Mutating a minibinder against a bacterial DUF2750 domain-containing protein

The site on this bacterial DUF2750 domain-containing protein posed a mixed chemical problem. It offered a β-strand with backbone groups available for hydrogen bonding, aliphatic and aromatic side chains beside it, and loops rich in aspartate and glutamate. A binder had to cover the nonpolar surface without stripping water from polar groups and leaving them unpaired.

Target sequence: MTNRKKEINSILSLKIEEIYLLSIKRIAEYEEVWILDDDGILTYGDEEQIYFPIWPEKIFAELNAINEWEAAQPYSIPLEEFLLDFIPNLIENNYFLSVFPRENAENFIVHPKDFARDINEYIDEYFGESYELTYL

Starting minibinder, 73 residues: SSSKPNSGVSKKAMFAQFENAEKNGKTVTADEDGIINIKSPDGKNDMRIKQKSPEQQKKAKEYLEEYKKEKAQ

Backbone model:
């Protein structure tokens, strides 16, 4: 098993809070967010809410392009566009984020405002800047 | 808090989505295939939303049609 494969497997085995914190870090560092698209942004839901799945890296989104989502393509959104355009749209349409969904694991659900706050706090602490987000 | 994936989104959740979108000045339509389009008046940040399964896509369209019928009353 290569070092990259070992790293991926280690990340996939993280506890739910750890996977969220890693996602915040990598999204802030890479300045992009990954989704799955198949003539529309792929979502799922339950009795109460509709969830937008996002991933910090292309490979993790690709791992979820299986079964009903087999034809889906990974697509990246620049972080600035995500925070300034996409997040407000999710808030206005009553959507929640599902951060780093994985096979056979519990999903981390977060309100878009809380996600944006966590990203901004990370960027401020480690890079000394932040986005001006009117919806916070 | 967290939630597990399930077999589909409820009518309640979809209606809440439609109500919030319209309250914010957006137009909600559905394609023949059940993809939900949420369009802003200025055409910026339009969204095409596709539920996980064909069955759920069909339900999304049916819920939107029901929502529009109820709102017209």

All structures and binding outcomes here came from computation, and none was measured. Each step mutated the parent, meaning the best design up to that point, and was compared with it. Residues belong to the binder unless identified as the target's.

1. S2I/S3L placed two aliphatic side chains in the N-terminal loop. S2 had no stable contact, while S3 hydrogen-bonded to target D46 and lay against target Y51. Introducing the pair brought a decline in predicted binding, and the parent was retained. The variant could not be placed reliably on the target, so loss of the S3 hydroxyl was only a possible cause.

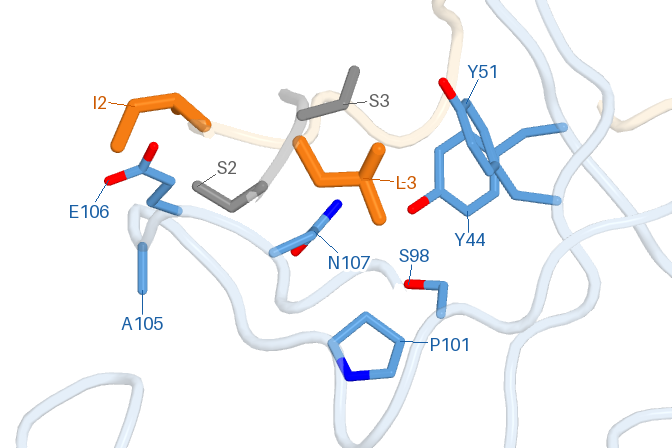
S2I/S3L overlaid on the parent's pose near target Y44, Y51 and N107, with old side chains gray, new ones orange and target residues blue. Only one of the repeated predictions is pictured each time, with dashes for its possible hydrogen bonds; some don't hold up in repeat predictions, and the text doesn't count them.

2. G8Y/Q17W added aromatic rings to the same loop and to helix 1. G8 had grazed target G45, D46 and E47; Q17 had touched target I50 and hydrogen-bonded to target Y95. The variant showed a loss of predicted affinity and was dropped. No dependable pose emerged, though either ring may have been too bulky for its place.

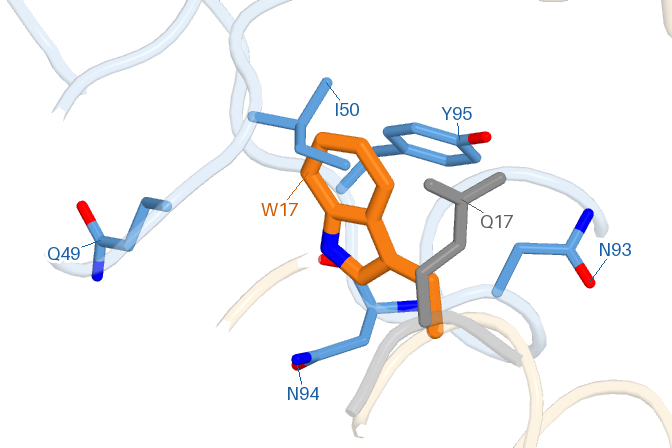
Q17W overlaid on the parent's pose near target I50, N93 and Y95.

3. I38A/Q51G trimmed two side chains. I38, in strand 2, had rested on target N93, and Q51, just after strand 3, had hydrogen-bonded to target T43. Once both mutations were made, the modelled interaction was severely undermined, and neither was kept. The pose was uncertain. Lost contacts, a looser binder core or the flexibility of glycine could each have contributed.

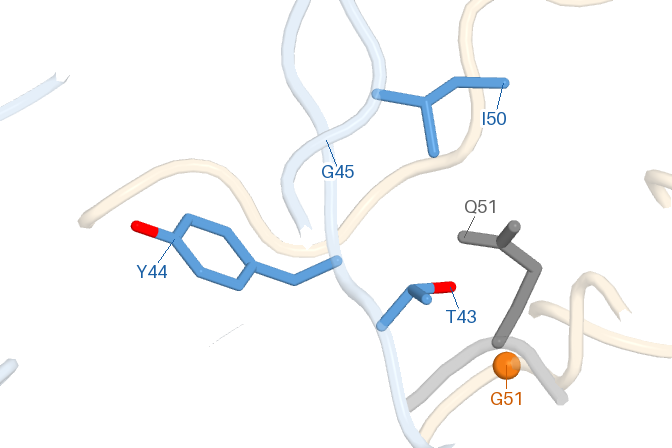
Q51G overlaid on the parent's pose near target T43, Y44, G45 and I50.

4. V9P/A13V altered the N-terminal loop and helix 1. V9 had lain against target G45 and I50, while A13 only skimmed target residues D46 through I50. With the pair in place, the design was predicted to bind far better and became the parent. P9 kept the valine's contacts and V13 packed against target E47, E48, Q49 and I50, although S10 lost a hydrogen bond. Valine probably filled space that alanine had left open, and proline may have stiffened the loop.

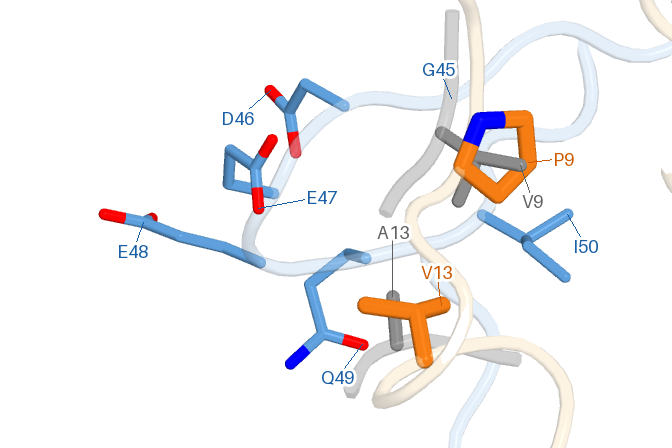
V9P/A13V beside the target segment from G45 to I50.

5. K4M/M47V changed K4, a loop residue without a lasting contact, and M47 in strand 3, which had touched target F52, F86 and N89. Against the target, the variant was computed to be about as good a binder as the parent, which stayed. M4 reached target Y44, W69 and P101, and S3 gained hydrogen bonds, but V47 merely brushed target I41. Gains at one site may have offset losses at the other.

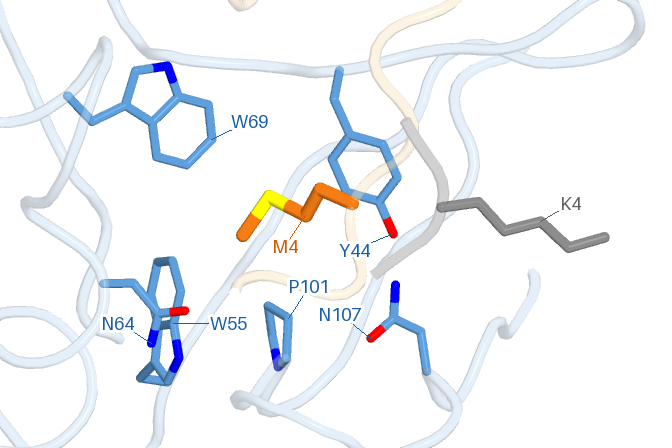
K4M near target Y44, W69 and P101, with the parent overlaid on the variant's pose.

6. I49Q/Q57N made a strand 3 residue polar and shortened one in helix 2. I49 had packed against target T43, F52 and Y95; Q57 had no regular partner. Introducing them improved predicted binding, and both were carried forward. The pose shifted: Q49 met target I50, N57 grazed target E68, and S7, G8 and S10 formed hydrogen bonds with target E47. M47 now lay against the target residues that I49 had covered. The rearrangement seemed to outweigh the loss of the salt bridge from K26 to target E92, but neither mutation could be credited alone.

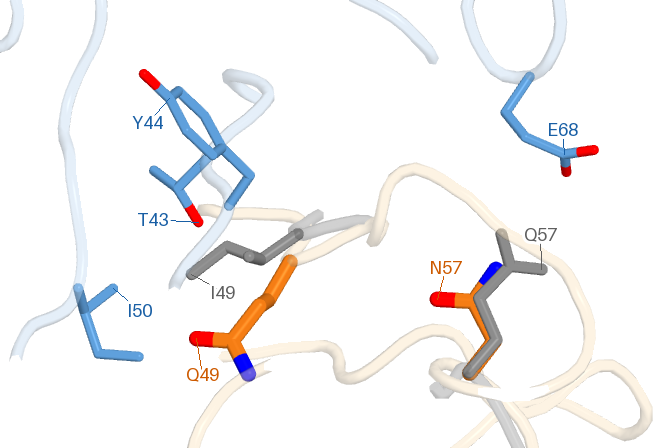
I49Q/Q57N near target T43, I50 and E68, with the parent overlaid on the variant's pose.

7. S7R/N45L replaced two loop residues. S7 had hydrogen-bonded to target E47, and N45 had leaned on target F86. Predicted affinity came out roughly level, leaving the parent in place. R7 lost the hydrogen bond, whereas L45 touched target F86 and N89, and N6 gained a bond to the backbone of target G45. These small changes plausibly cancelled.

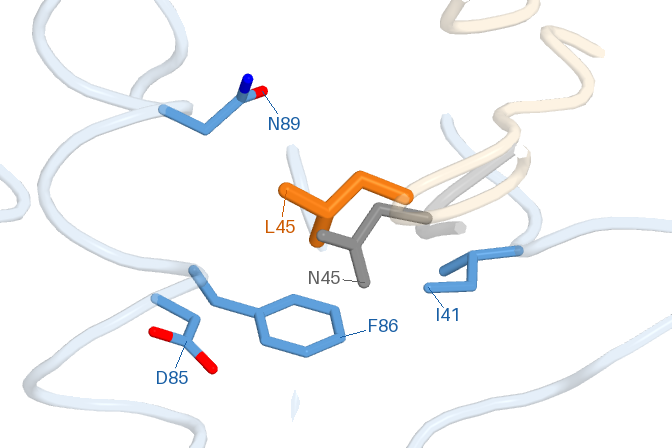
N45L near target I41, D85, F86 and N89.

8. Q49L/S53K changed strand 3 and the following loop. Q49 had contacted target I50, and S53 had scarcely reached target E68. Once the pair was made, the predicted interaction was greatly weakened, and the variant was discarded. L49 settled against target F52 and Y95 and K53 against target E68, but S7 and G8 lost their bonds to target E47, as did N24 to target N93. The contacts resembled those before step 6, suggesting that an aliphatic residue at 49 favored the earlier arrangement.

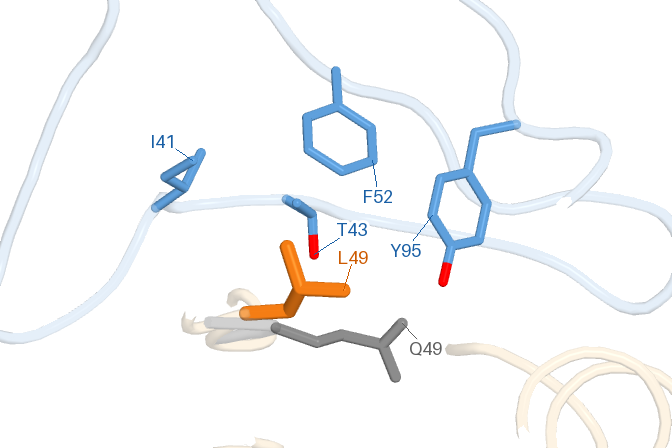
Q49L near target T43, F52 and Y95, with the parent overlaid on the variant's pose.

9. K50L/P54H altered strand 3 and helix 2. K50 had formed a salt bridge with target D38, hydrogen-bonded to the backbone of target E68 and packed against target L42, E68 and W69. P54 had rested on target E68. With these mutations in place, the design was expected to bind worse and was set aside. L50 preserved its main-chain bonds and much of the packing but lost the lysine's polar contacts, and H54 hardly met target E68. Either loss could have mattered.

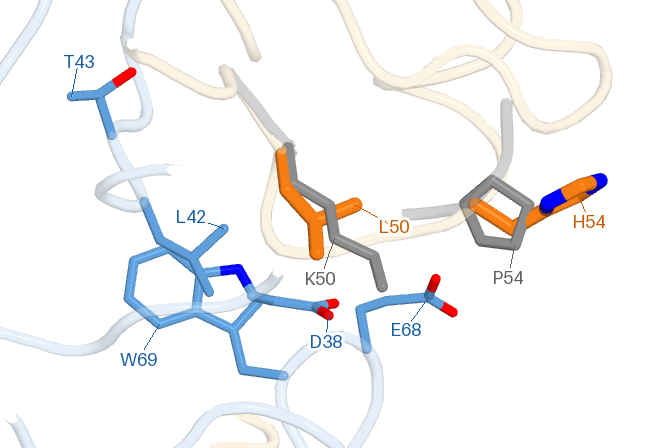
K50L/P54H near target D38, L42, E68 and W69.

10. M47R/K52F put a charge in strand 3 and a ring in the next loop. M47 had covered target T43, F52 and Y95, and K52 had touched target Y44. The variant was modelled as a far worse binder than the parent and was not kept. R47 retained target F52 and hydrogen-bonded to target N89, F52 of the binder contacted target Y44 and W69, and S7 lost its bond to target E47. The cost of placing a charge on a largely nonpolar patch was a likely contributor.

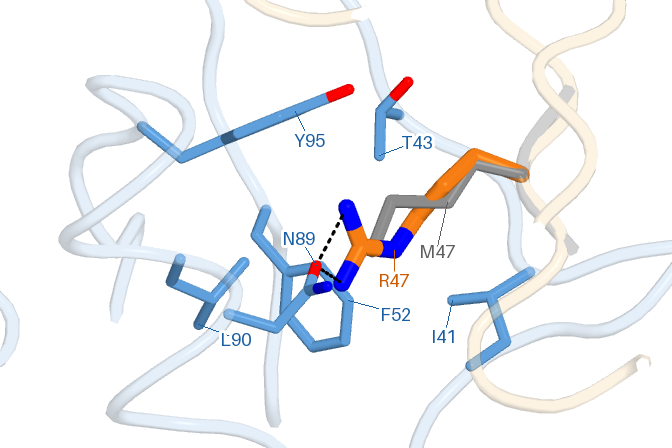
M47R near target T43, F52, N89 and Y95.

11. Q17H/A21L changed successive turns of helix 1. In this parent Q17 touched only target I50, and A21 just reached target N93. Introducing the pair gave an improvement in predicted binding and a new parent. H17 packed against target I50 and Y95 and hydrogen-bonded to the tyrosine, while L21 and N20 rested on target N93. K4 also gained a salt bridge with target E47. A compact polar ring and a longer aliphatic side chain may together have seated the helix better.

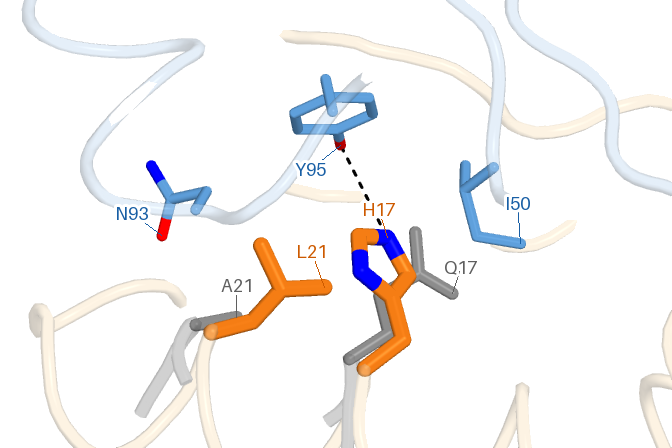
Q17H/A21L near target I50, N93 and Y95.

12. L21T/D46H replaced the helix 1 leucine lying on target N93 and the binder's loop residue D46, whose backbone paired with that of target I41. Once both were made, the computed interaction remained about as strong, and the parent stood. H46 kept the pairing and added contacts with target D39 and G40. T21 nearly lost touch with target N93, and H17 lost its hydrogen bond, so the result probably reflected a trade.

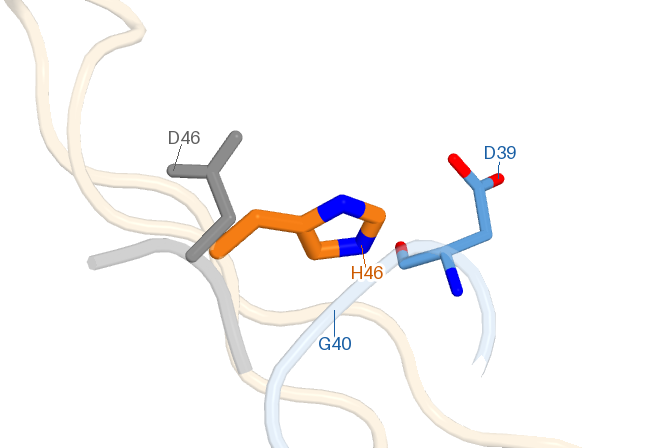
Binder mutation D46H near target D39 and G40.

13. P9Q/P54N exchanged two prolines for amides. P9, in the loop, had contacted target G45 and I50, and P54, in helix 2, target E68. With both replaced, predicted binding was worse, and the variant was dropped. Q9 lay against target D46 instead, N54 hydrogen-bonded to target E68, and K50 no longer packed on that glutamate. The new bond apparently did not repay the lost packing or rigidity.

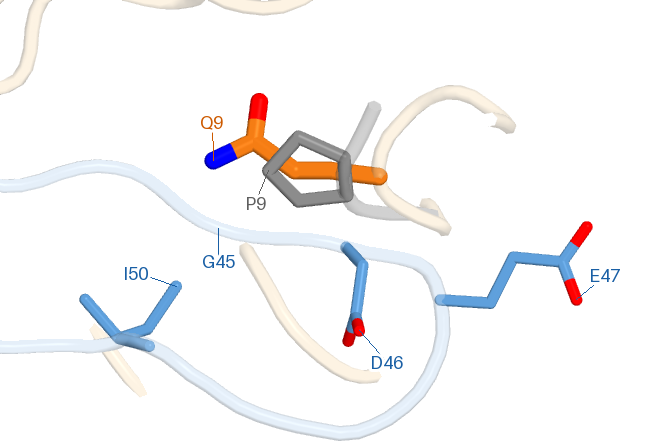
P9Q near target G45, D46, E47 and I50.

14. P9V/Q51E restored the starting valine where proline had touched target G45 and I50, and added a charge at loop residue Q51, which had hydrogen-bonded to the backbone of target G45. The variant was predicted to bind about as well as the parent and did not replace it. V9 still touched target G45; E51 kept the hydrogen bond and also met target Y44. This hinted that V13 mattered more than proline in step 4, although E51 could have masked a loss.

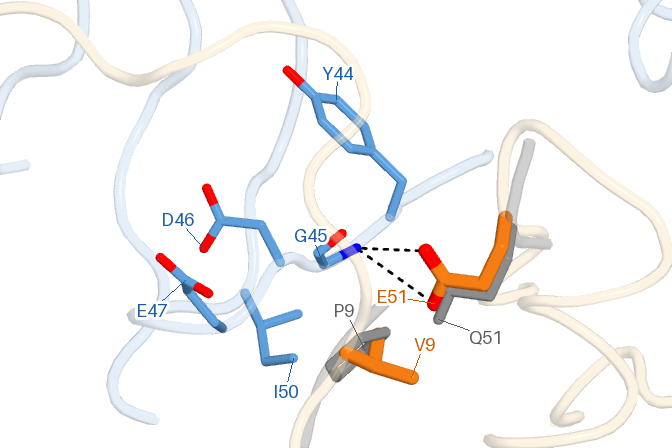
P9V/Q51E near target Y44, G45 and I50.

15. V13R/L21A lengthened one helix 1 side chain and shortened another. V13 had packed against target E48, Q49 and I50, and L21 against target N93. Introducing them lowered predicted binding, so the parent remained. R13 hydrogen-bonded to the backbone of target E48 but formed no salt bridge, despite the nearby acids. A21 only grazed target N93, and H17 lost its bond to target Y95, consistent with a less snugly seated helix.

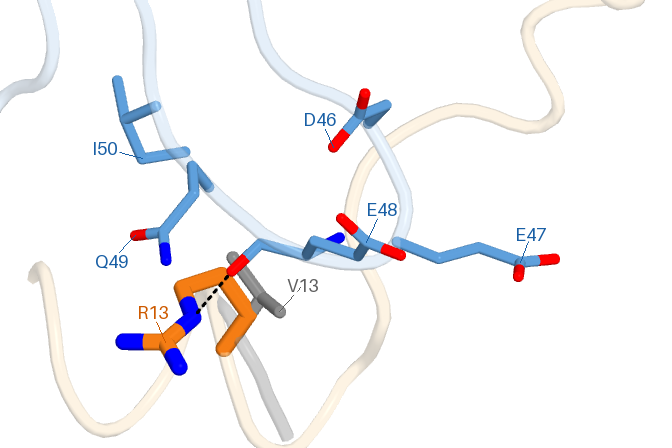
V13R beside the target segment from D46 to I50.

16. D46T/K50E removed a loop charge and reversed one in strand 3. Binder D46 had paired through its backbone with target I41, and K50 had bridged to target D38 while lying across target L42, E68 and W69. The result was a large loss of predicted affinity, and neither mutation was kept. Backbone pairing survived at both positions, but E50 placed a carboxylate close to target D38. Repulsion in place of a salt bridge was the likeliest explanation.

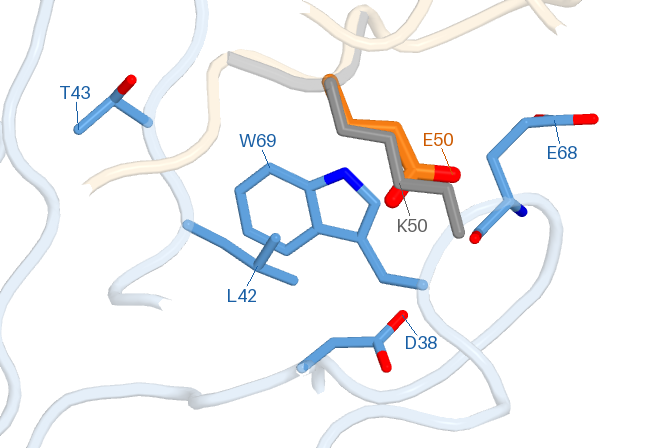
K50E near target D38, L42, E68 and W69.

17. H17F/K50Y put phenylalanine in helix 1 and tyrosine in strand 3. Besides their packing, H17 had supplied a hydrogen bond to target Y95 and K50 the salt bridge to target D38. Once the pair was made, the modelled interaction was much weaker, and the parent was retained. Both rings packed against the same target residues as their predecessors, but those polar contacts vanished, along with the links from K4, S7 and G8 to target E47. Packing alone appeared unable to replace them.

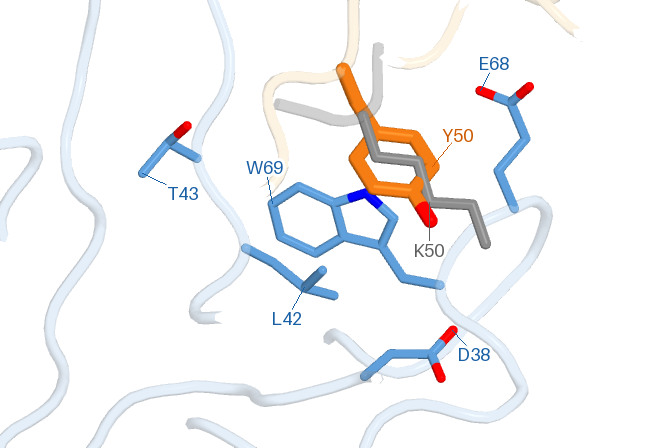
K50Y near target D38, L42, E68 and W69.

The best design overall came from step 11 and carried V9P/A13V/Q17H/A21L/I49Q/Q57N. It was predicted to bind far better than the starting minibinder, with a confidently modelled interface.

Final sequence: SSSKPNSGPSKKVMFAHFENLEKNGKTVTADEDGIINIKSPDGKNDMRQKQKSPEQNKKAKEYLEEYKKEKAQ

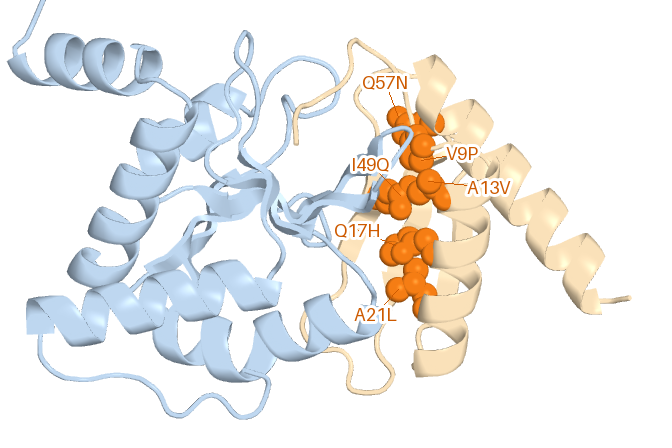
The whole final complex, with the target pale blue, the binder pale orange and side chains that differ from the start shown as orange spheres.

Because mutations always came in pairs, the preferences at single positions remained inferences. The predictions favored a binder built around backbone pairing, with binder D46, R48 and K50 running along target I41 and T43. On that frame, R48 and K50 supplied positive charge for target D38. Lysine seemed particularly suited to position 50, since its aliphatic stem could pack while its tip formed a salt bridge. In the final pose, the favored strand had a nonpolar methionine at 47 against target F52 and Y95, and a polar glutamine at 49.

Along helix 1, the predictions favored a compact nonpolar residue at 13 against target I50 and a ring at 17 able to hydrogen-bond with target Y95. Leucine at 21 covered target N93, though threonine was tolerated alongside D46H. The N-terminal loop fared best with proline or valine at 9 and with K4, S7 and G8 engaging target E47.

The predictions argued against acidic, aliphatic or aromatic replacements for K50, arginine at 13 or 47, leucine at 49, tryptophan or phenylalanine at 17, glycine at 51, and histidine or asparagine in place of P54. Acidic as the site was, no variant that added a lysine or arginine improved predicted binding. The favored designs placed charge where it met a specific partner and added packing while preserving the surrounding hydrogen bonds.